Mutating a nanobody against a DUF1476 protein from Hirschia

The target was a DUF1476 domain-containing protein from Hirschia, and the sequence used may represent a single domain of it. The site was largely helical, with hydrophobic side chains lying among acidic ones beside a short loop.

Target sequence: MKQLQARARAEEGSYVNKQTSEFLVQARSLRQLGEWAAKELMGEGAPGVAVYAEALVRSGIAGNDAFKNVEDDLRLAGREDCSVEVTSRFQKILDEARQNVG

Starting binder, a nanobody (VHH) of 123 residues: QVQLQESGGGLVQAGDSLRLSCAASGRTSSIYAMGWFRQAPGKEREFVAASLSIGFYADSVKGRFTISRNNAKNTVYLQMNSLKPEDTAVYYCVAAAAGTKLGNLTPEEYDYWGQGTQVTVSS

Backbone model:
């Protein structure tokens, strides 16, 4: 009983640290996705890139589908059939961010 | 070829809220982005907010203003909360055609402009 409770408490602490780390990874990854999308929408080197990226992060934190937001925006800009590209881009960003969590 | 008509401006006191509307008519199928610029007396036009599927904002209004868009009606709304005297300006509805790059957040990037609606915030 005592050893089981100690192990459970240690795993619970590890789980909380992983949840916090994953939240930060996902938020950072979402901001980078927003920066990429904004460059496609607004042009490279543009002051609006950071503004769009922050808006995308806020949308995702609010519970909206930020992935769909980016796809919808790209489609409005004339980029049809962008869903594979958006998915691939986000997965690459996420993989790189997870490599740096450690 | 696209006309923009603003409504909802007026005189309010600091702390009040106001909602601006802008309806687009004409060849609206090519509209990519809709948004708002404002011009205070003696100042240059400044970016306020723009809407694609999400809204994005100038730092001076972030957290107080909310832009929303109804694509079926080609209408954009600006909900302005916690208004301050420094928000006093003519507010212009703007729109840009698909393919336009908007990254500098400058008036030159928007193809279509409304006539403007006056918002006055007294202290």
């Amino acid at each position: 009983m005592k050893q089981l409770q100690a192990r459970a408490r240690a795993e619970e602490g590890s789980y909380v640290n992983k949840q916090t780390s994953e939240f930060l990874v996902q938020a950072r990854s979402l901001r980078q996705l927003g920066e990429w999308a904004a460059k496609e929408l607004m042009g490279e080197g543009a002051p609006g890139v950071a503004v769009y990226a922050e808006a995308l992060v806020r949308s995702g934190i609010a519970g909206n589908d930020a992935f769909k937001n980016v796809e919808d925006d790209l489609r409005l800009a004339g980029r049809e059939d962008c869903s594979v590209e958006v998915t691939s881009r986000f997965q690459k960003i996420l993989d790189e961010a997870r490599q740096n969590v450690g | 070829q696209v006309q923009l008509q603003e409504s909802g401006g007026g005189l309010v006191q600091a702390g009040d809220s106001l909602r601006l509307s802008c309806a687009a008519s004409g060849r609206t199928s090519s509209i990519y982005a809709m948004g708002w610029f404002r011009q205070a007396p003696g100042k240059e036009r400044e970016f306020v907010a723009a809407s694609l599927s999400i809204g994005f904002y100038a730092d001076s209004v972030k957290g107080r203003f909310t832009i929303s868009r109804n694509n079926a009606k080609n209408t954009v709304y600006l909900q302005m909360n916690s208004l301050k005297p420094e928000d006093t300006a003519v507010y212009y509805c703007v729109a840009a055609a698909a393919g336009t790059k908007l990254g500098n957040l400058t008036p030159e990037e928007y193809d279509y402009w409304g006539q403007g609606t006056q918002v006055t915030v007294s202290s």

Residues are numbered sequentially along each chain, not by an antibody scheme. Every structure and outcome here came from prediction rather than measurement.

In the starting model, the binder's CDR2 loop laid L52, I54 and F56 around target Y52, while binder S53 hydrogen-bonded to target N69 and D73. In CDR1, Y32 rested against target L41, L76 and A77. CDR3 reached target E40, M42 and G48 through K101, G103 and L105, and framework K62 formed a salt bridge with target E54. This design served as the first running best.

Judged against it, the L52V mutant had a looser predicted hold on the target. The CDR2 leucine had lain against target Y52 and D73, whereas the mutant could not be placed reliably. Valine is shorter, and probably failed to reach that surface.

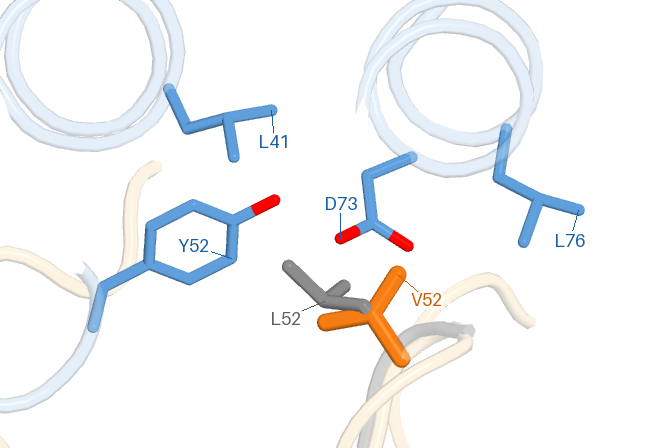
Binder mutation L52V, with the old side chain in gray, the new one in orange, and target L41, Y52, D73 and L76 in blue. These views use one predicted model apiece and draw its polar contacts as dashes; some don't hold up in repeat predictions, and the text doesn't count them.

Engineered into the running best, G103S+L105P loosened predicted binding. Both CDR3 residues had met target G48, the glycine through a backbone hydrogen bond and the leucine through packing. No dependable arrangement emerged for the mutant. Serine might have crowded the contact or proline distorted the loop, but the pair left these possibilities unresolved.

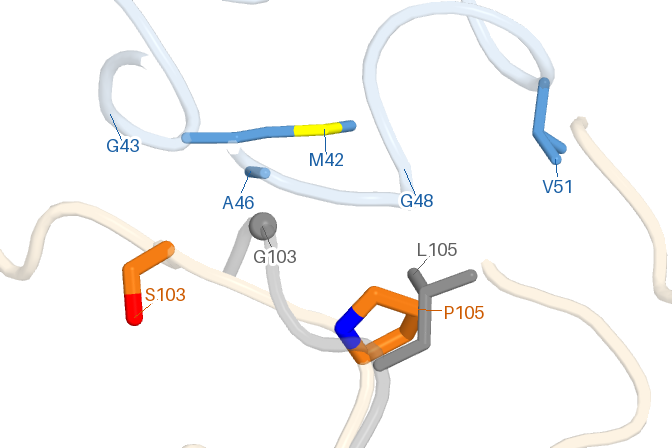
G103S+L105P overlaid on the earlier design's pose, near target M42, G48 and V51.

With Y32D, the modelled complex seemed more loosely bound. The CDR1 tyrosine had covered target L41, L76 and A77, and without it the binder's position became uncertain. A short, charged aspartate was presumably a poor partner for this nonpolar patch.

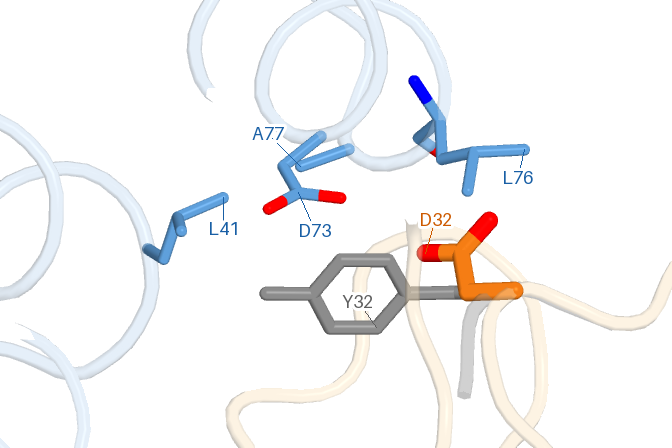
Y32D beside target L41, D73, L76 and A77.

For L52G+Y57F, predicted affinity was lower than for the running best. Within CDR2, glycine removed the side chain that had met target Y52 and D73, while phenylalanine removed a hydroxyl from a residue that only grazed target V51. No clear binding mode remained. The earlier L52V result made glycine the likelier cause, although neither mutation was tried alone.

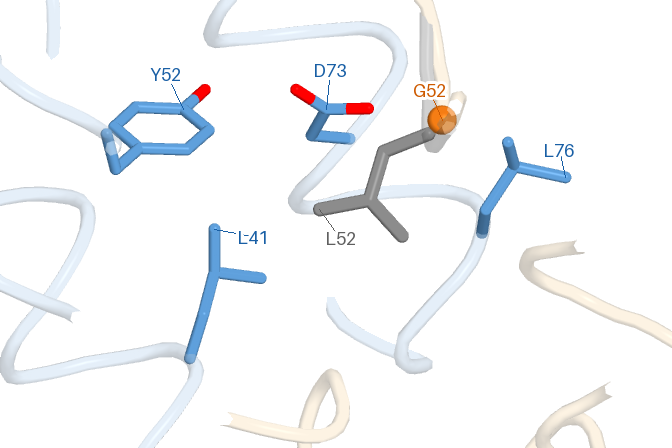
The L52G mutation beside target L41, Y52, D73 and L76.

For the binder in complex with the target, L52I+F56Y was predicted to enhance affinity. Binder I52 kept the contact with target D73 but exchanged target Y52 for L41 and L76. Binder Y56 lay against target M42, V51 and Y52, as the phenylalanine had. Isoleucine's branching may have suited the neighboring leucines, but the added hydroxyl could also have contributed. Both mutations were carried forward.

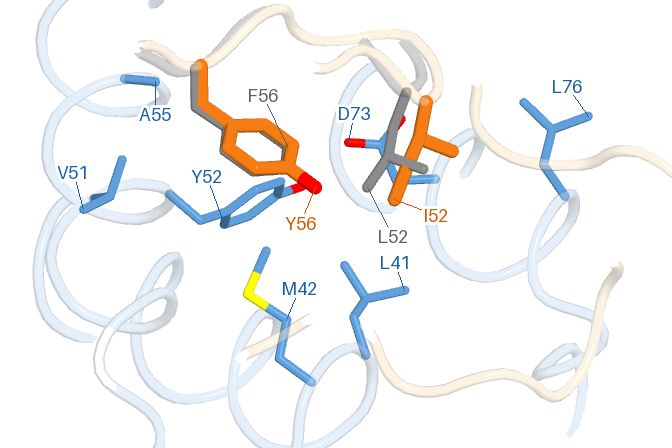
L52I+F56Y among target L41, M42, V51, Y52, D73 and L76.

Compared with this new running best, K101L had a firmer predicted hold. The CDR3 lysine had touched target M42 and hydrogen-bonded to the backbone of target E40, but its positive charge sat near target R79. Leucine gave up that bond and nestled against target L41, M42 and G43, while binder G103 gained a backbone hydrogen bond with target M42. Better nonpolar packing and relief of repulsion plausibly outweighed the loss. K101L joined the running best.

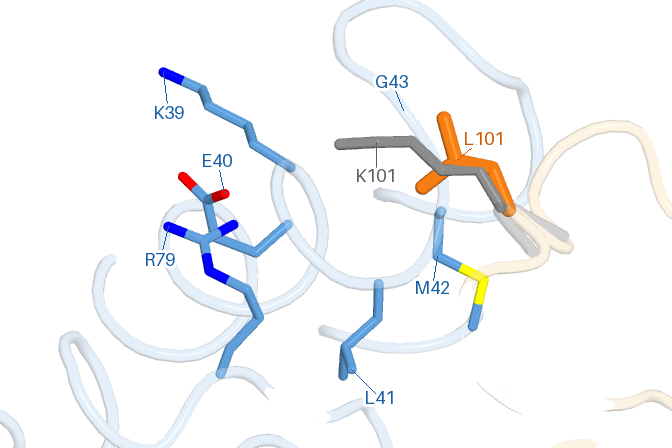
K101L with target E40, L41, M42, G43 and R79.

Introducing G103E greatly loosened predicted binding. The glycine's backbone had bonded to the backbones of target M42 and G48, and the mutant had no trustworthy placement. Such a close approach between main chains probably left little room for a side chain.

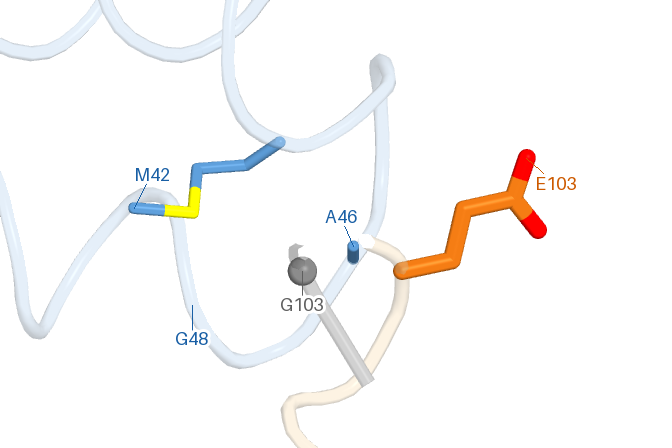
G103E superimposed on the earlier design's pose, near target M42, A46 and G48.

With L101A, the computed complex seemed far more loosely bound. Where leucine had covered target L41, M42 and G43, alanine merely brushed L41, and the bond from binder G103 to target M42 disappeared. Alanine also lacks lysine's charge, so the result suggested that leucine's benefit depended on filling space as well as on any relief of repulsion.

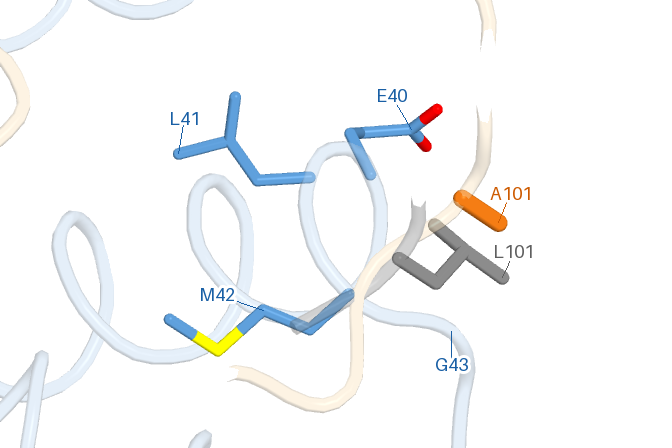
L101A beside target E40, L41, M42 and G43.

The Y32L mutant's expected affinity was much lower than that of the running best. By this stage the tyrosine rested on target L76 and A77, and with leucine the model could not settle on an interface. Hydrophobicity alone appeared insufficient here, perhaps because the patch favored a broad, flat ring.

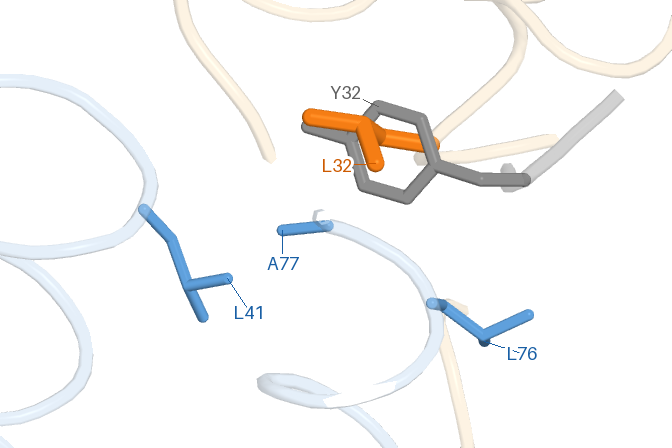
Y32L near target L41, L76 and A77.

I54L was an affinity-enhancing change in the prediction. The new CDR2 leucine retained isoleucine's contacts with target Y52, A55, L56 and N69, and its backbone gained a hydrogen bond to target D73. Moving the branch point away from the main chain may have let the loop seat more comfortably. Binder K62 also came near the like-charged target R58, apparently at a tolerable cost. I54L was kept in the running best.

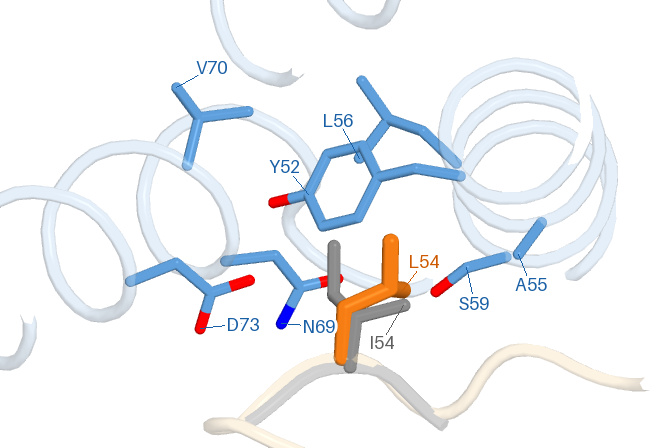
I54L among target Y52, A55, L56, N69 and D73.

Judged against that design, Y32R had a far looser predicted hold. Arginine still lay against target L76 and A77, and even added a hydrogen bond to the backbone of L76, so the contacts did not explain the outcome. One possibility was the cost of confining a flexible, charged side chain on a nonpolar surface.

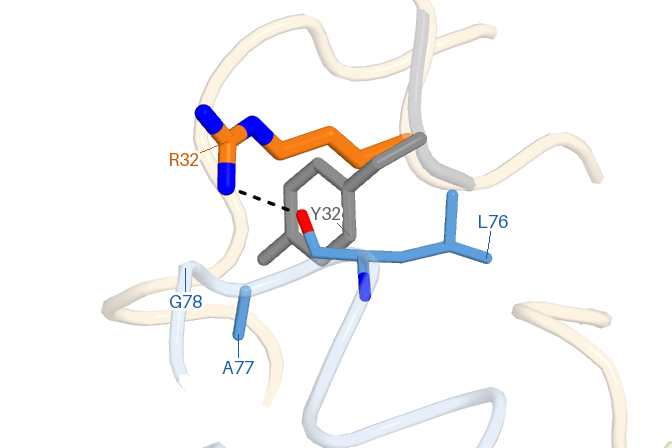
Y32R beside target L76, A77 and G78.

Engineered into the running best, L54D sharply weakened predicted binding. Leucine had sat among target Y52, A55, L56 and N69, whereas the mutant yielded no convincing complex. Aspartate would have brought a negative charge into a largely nonpolar recess near target D73, a likely source of repulsion.

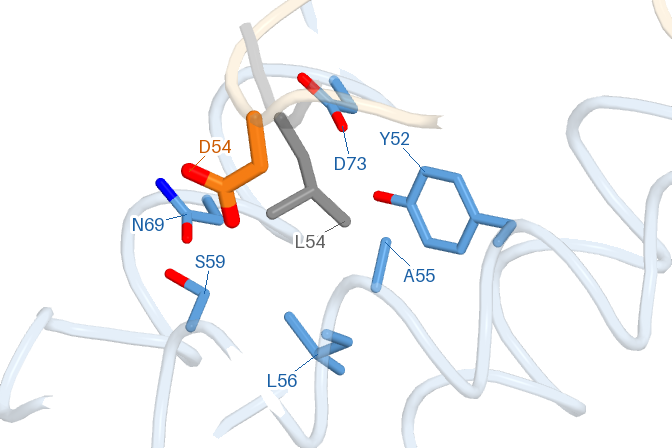
L54D overlaid on the earlier design's pose, with target Y52, A55, L56, N69 and D73.

With G103L, the modelled complex seemed much more loosely bound. In the running best, the glycine now bonded only to the backbone of target G48, and its replacement left the binder's location unresolved. Since nonpolar leucine fared as glutamate had, bulk or backbone geometry seemed a better explanation than charge.

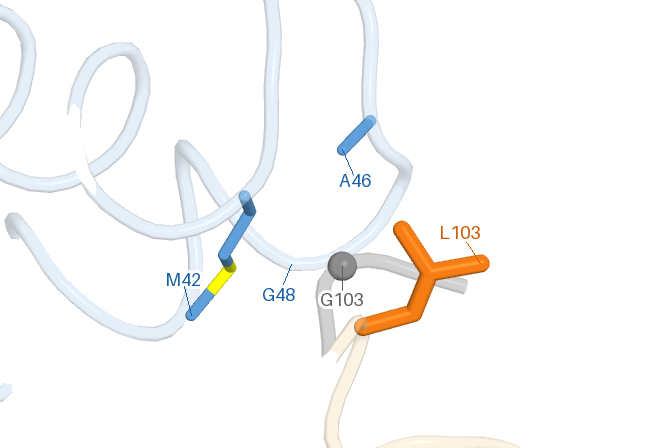
G103L near target M42, A46 and G48.

For L54M, computed affinity was far below that of the running best. Methionine kept the packing against target Y52, A55, L56 and N69 and the backbone bond to target D73. Elsewhere, binder L101 lost touch with target L41, and binder K62 no longer lay near target R58. These modest shifts did not readily account for so large a drop, though leucine's branched shape may have fitted more snugly.

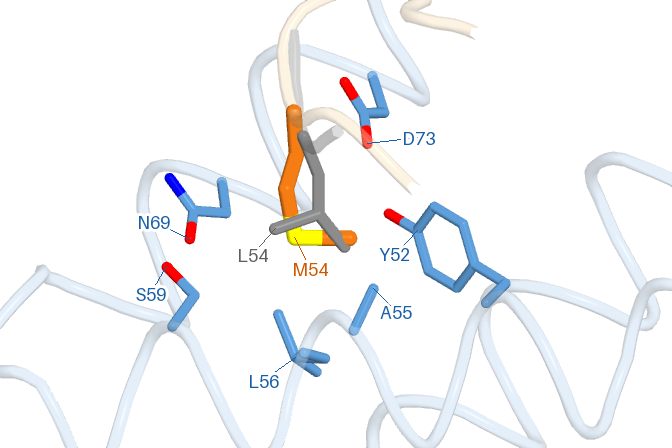
L54M among target Y52, A55, L56, N69 and D73.

The S53E+L54Q pair was predicted to reduce affinity severely. Binder S53 had bonded to target D73 through its backbone and hydroxyl, with binder L54 occupying the adjacent recess. The mutant could not be positioned with any assurance. Glutamate may have repelled target D73, and glutamine may have been too polar for the recess, but their effects could not be separated.

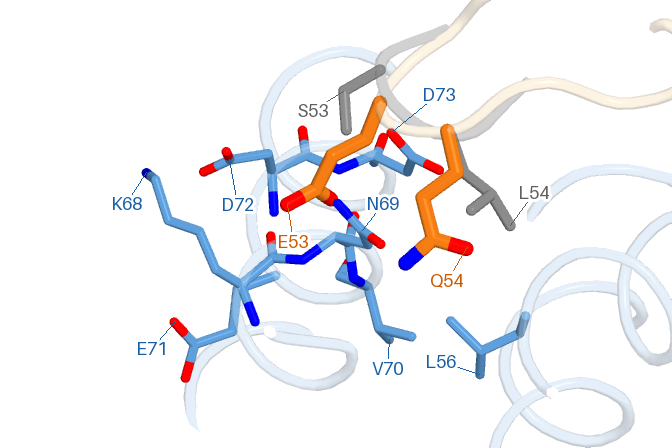
S53E+L54Q superimposed on the earlier design's pose, near target L56, N69, D72 and D73.

Against the running best, L54V+Y56S had a much looser predicted hold. The binder's leucine and tyrosine had both met target Y52, with the tyrosine also covering target M42 and V51. Their smaller replacements gave no reliable interface. Lost packing surface was a reasonable explanation, although neither mutation could be singled out.

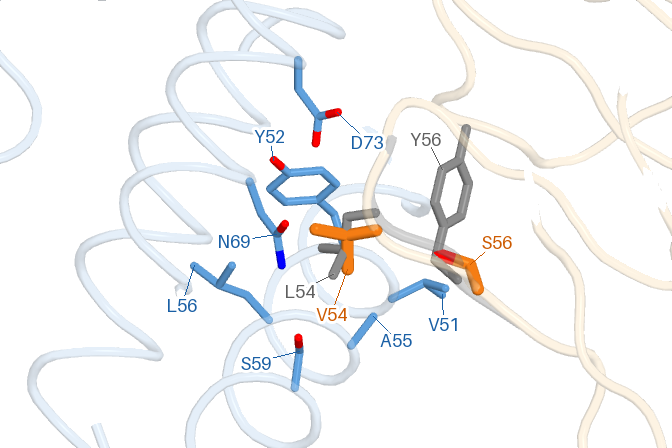
L54V+Y56S with target V51, Y52, A55, L56 and N69.

Placing G103F in the running best greatly loosened predicted binding. Glycine's backbone bond with target G48 gave way to an ill-defined complex. An aromatic ring was apparently no easier to accommodate than the other side chains tried there.

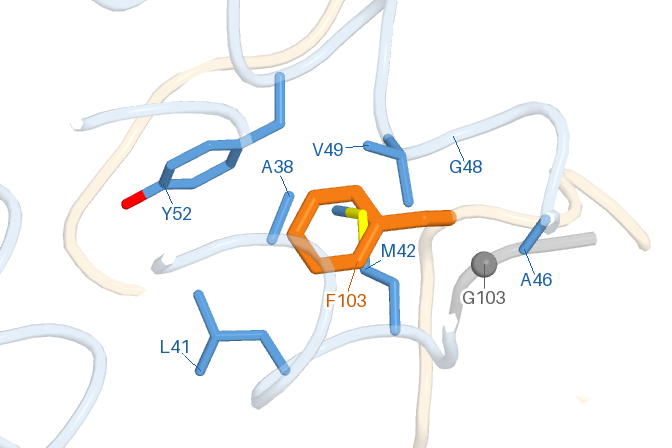
G103F overlaid on the earlier design's pose, near target L41, M42, A46, G48 and Y52.

The best design overall was therefore L52I+I54L+F56Y+K101L. Its predicted binding was far better than that of the starting nanobody, and its interface was modelled with moderate confidence.

Final sequence: QVQLQESGGGLVQAGDSLRLSCAASGRTSSIYAMGWFRQAPGKEREFVAASISLGYYADSVKGRFTISRNNAKNTVYLQMNSLKPEDTAVYYCVAAAAGTLLGNLTPEEYDYWGQGTQVTVSS

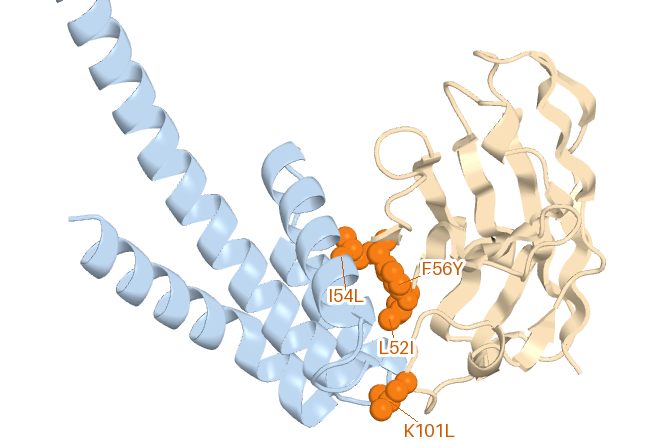
The whole final complex, with the target in pale blue, the binder in pale orange, and the side chains of L52I+I54L+F56Y+K101L as orange spheres.

For this target, the predictions favored a closely fitted, largely hydrophobic CDR2 anchored by hydrogen bonds to target D73. Binder position 54 did best with leucine, ahead of isoleucine and far ahead of methionine or aspartate. Isoleucine at 52 and tyrosine at 56 were favored as a pair, with serine retained at 53 as a small hydrogen-bonding partner. Around this core, the models preferred tyrosine at binder position 32 against target L76 and A77, leucine at 101 against target L41 and M42, and glycine at 103 for the approach to target G48. Binder L105 and the salt bridge from binder K62 to target E54 persisted, though neither was tested alone.

The predictions argued against shortening the packing side chains, putting charge on the nonpolar patches, or adding a side chain at binder position 103. They favored particular shapes as well as particular chemistry, since a replacement could touch the same target residues and still be predicted to bind far more weakly.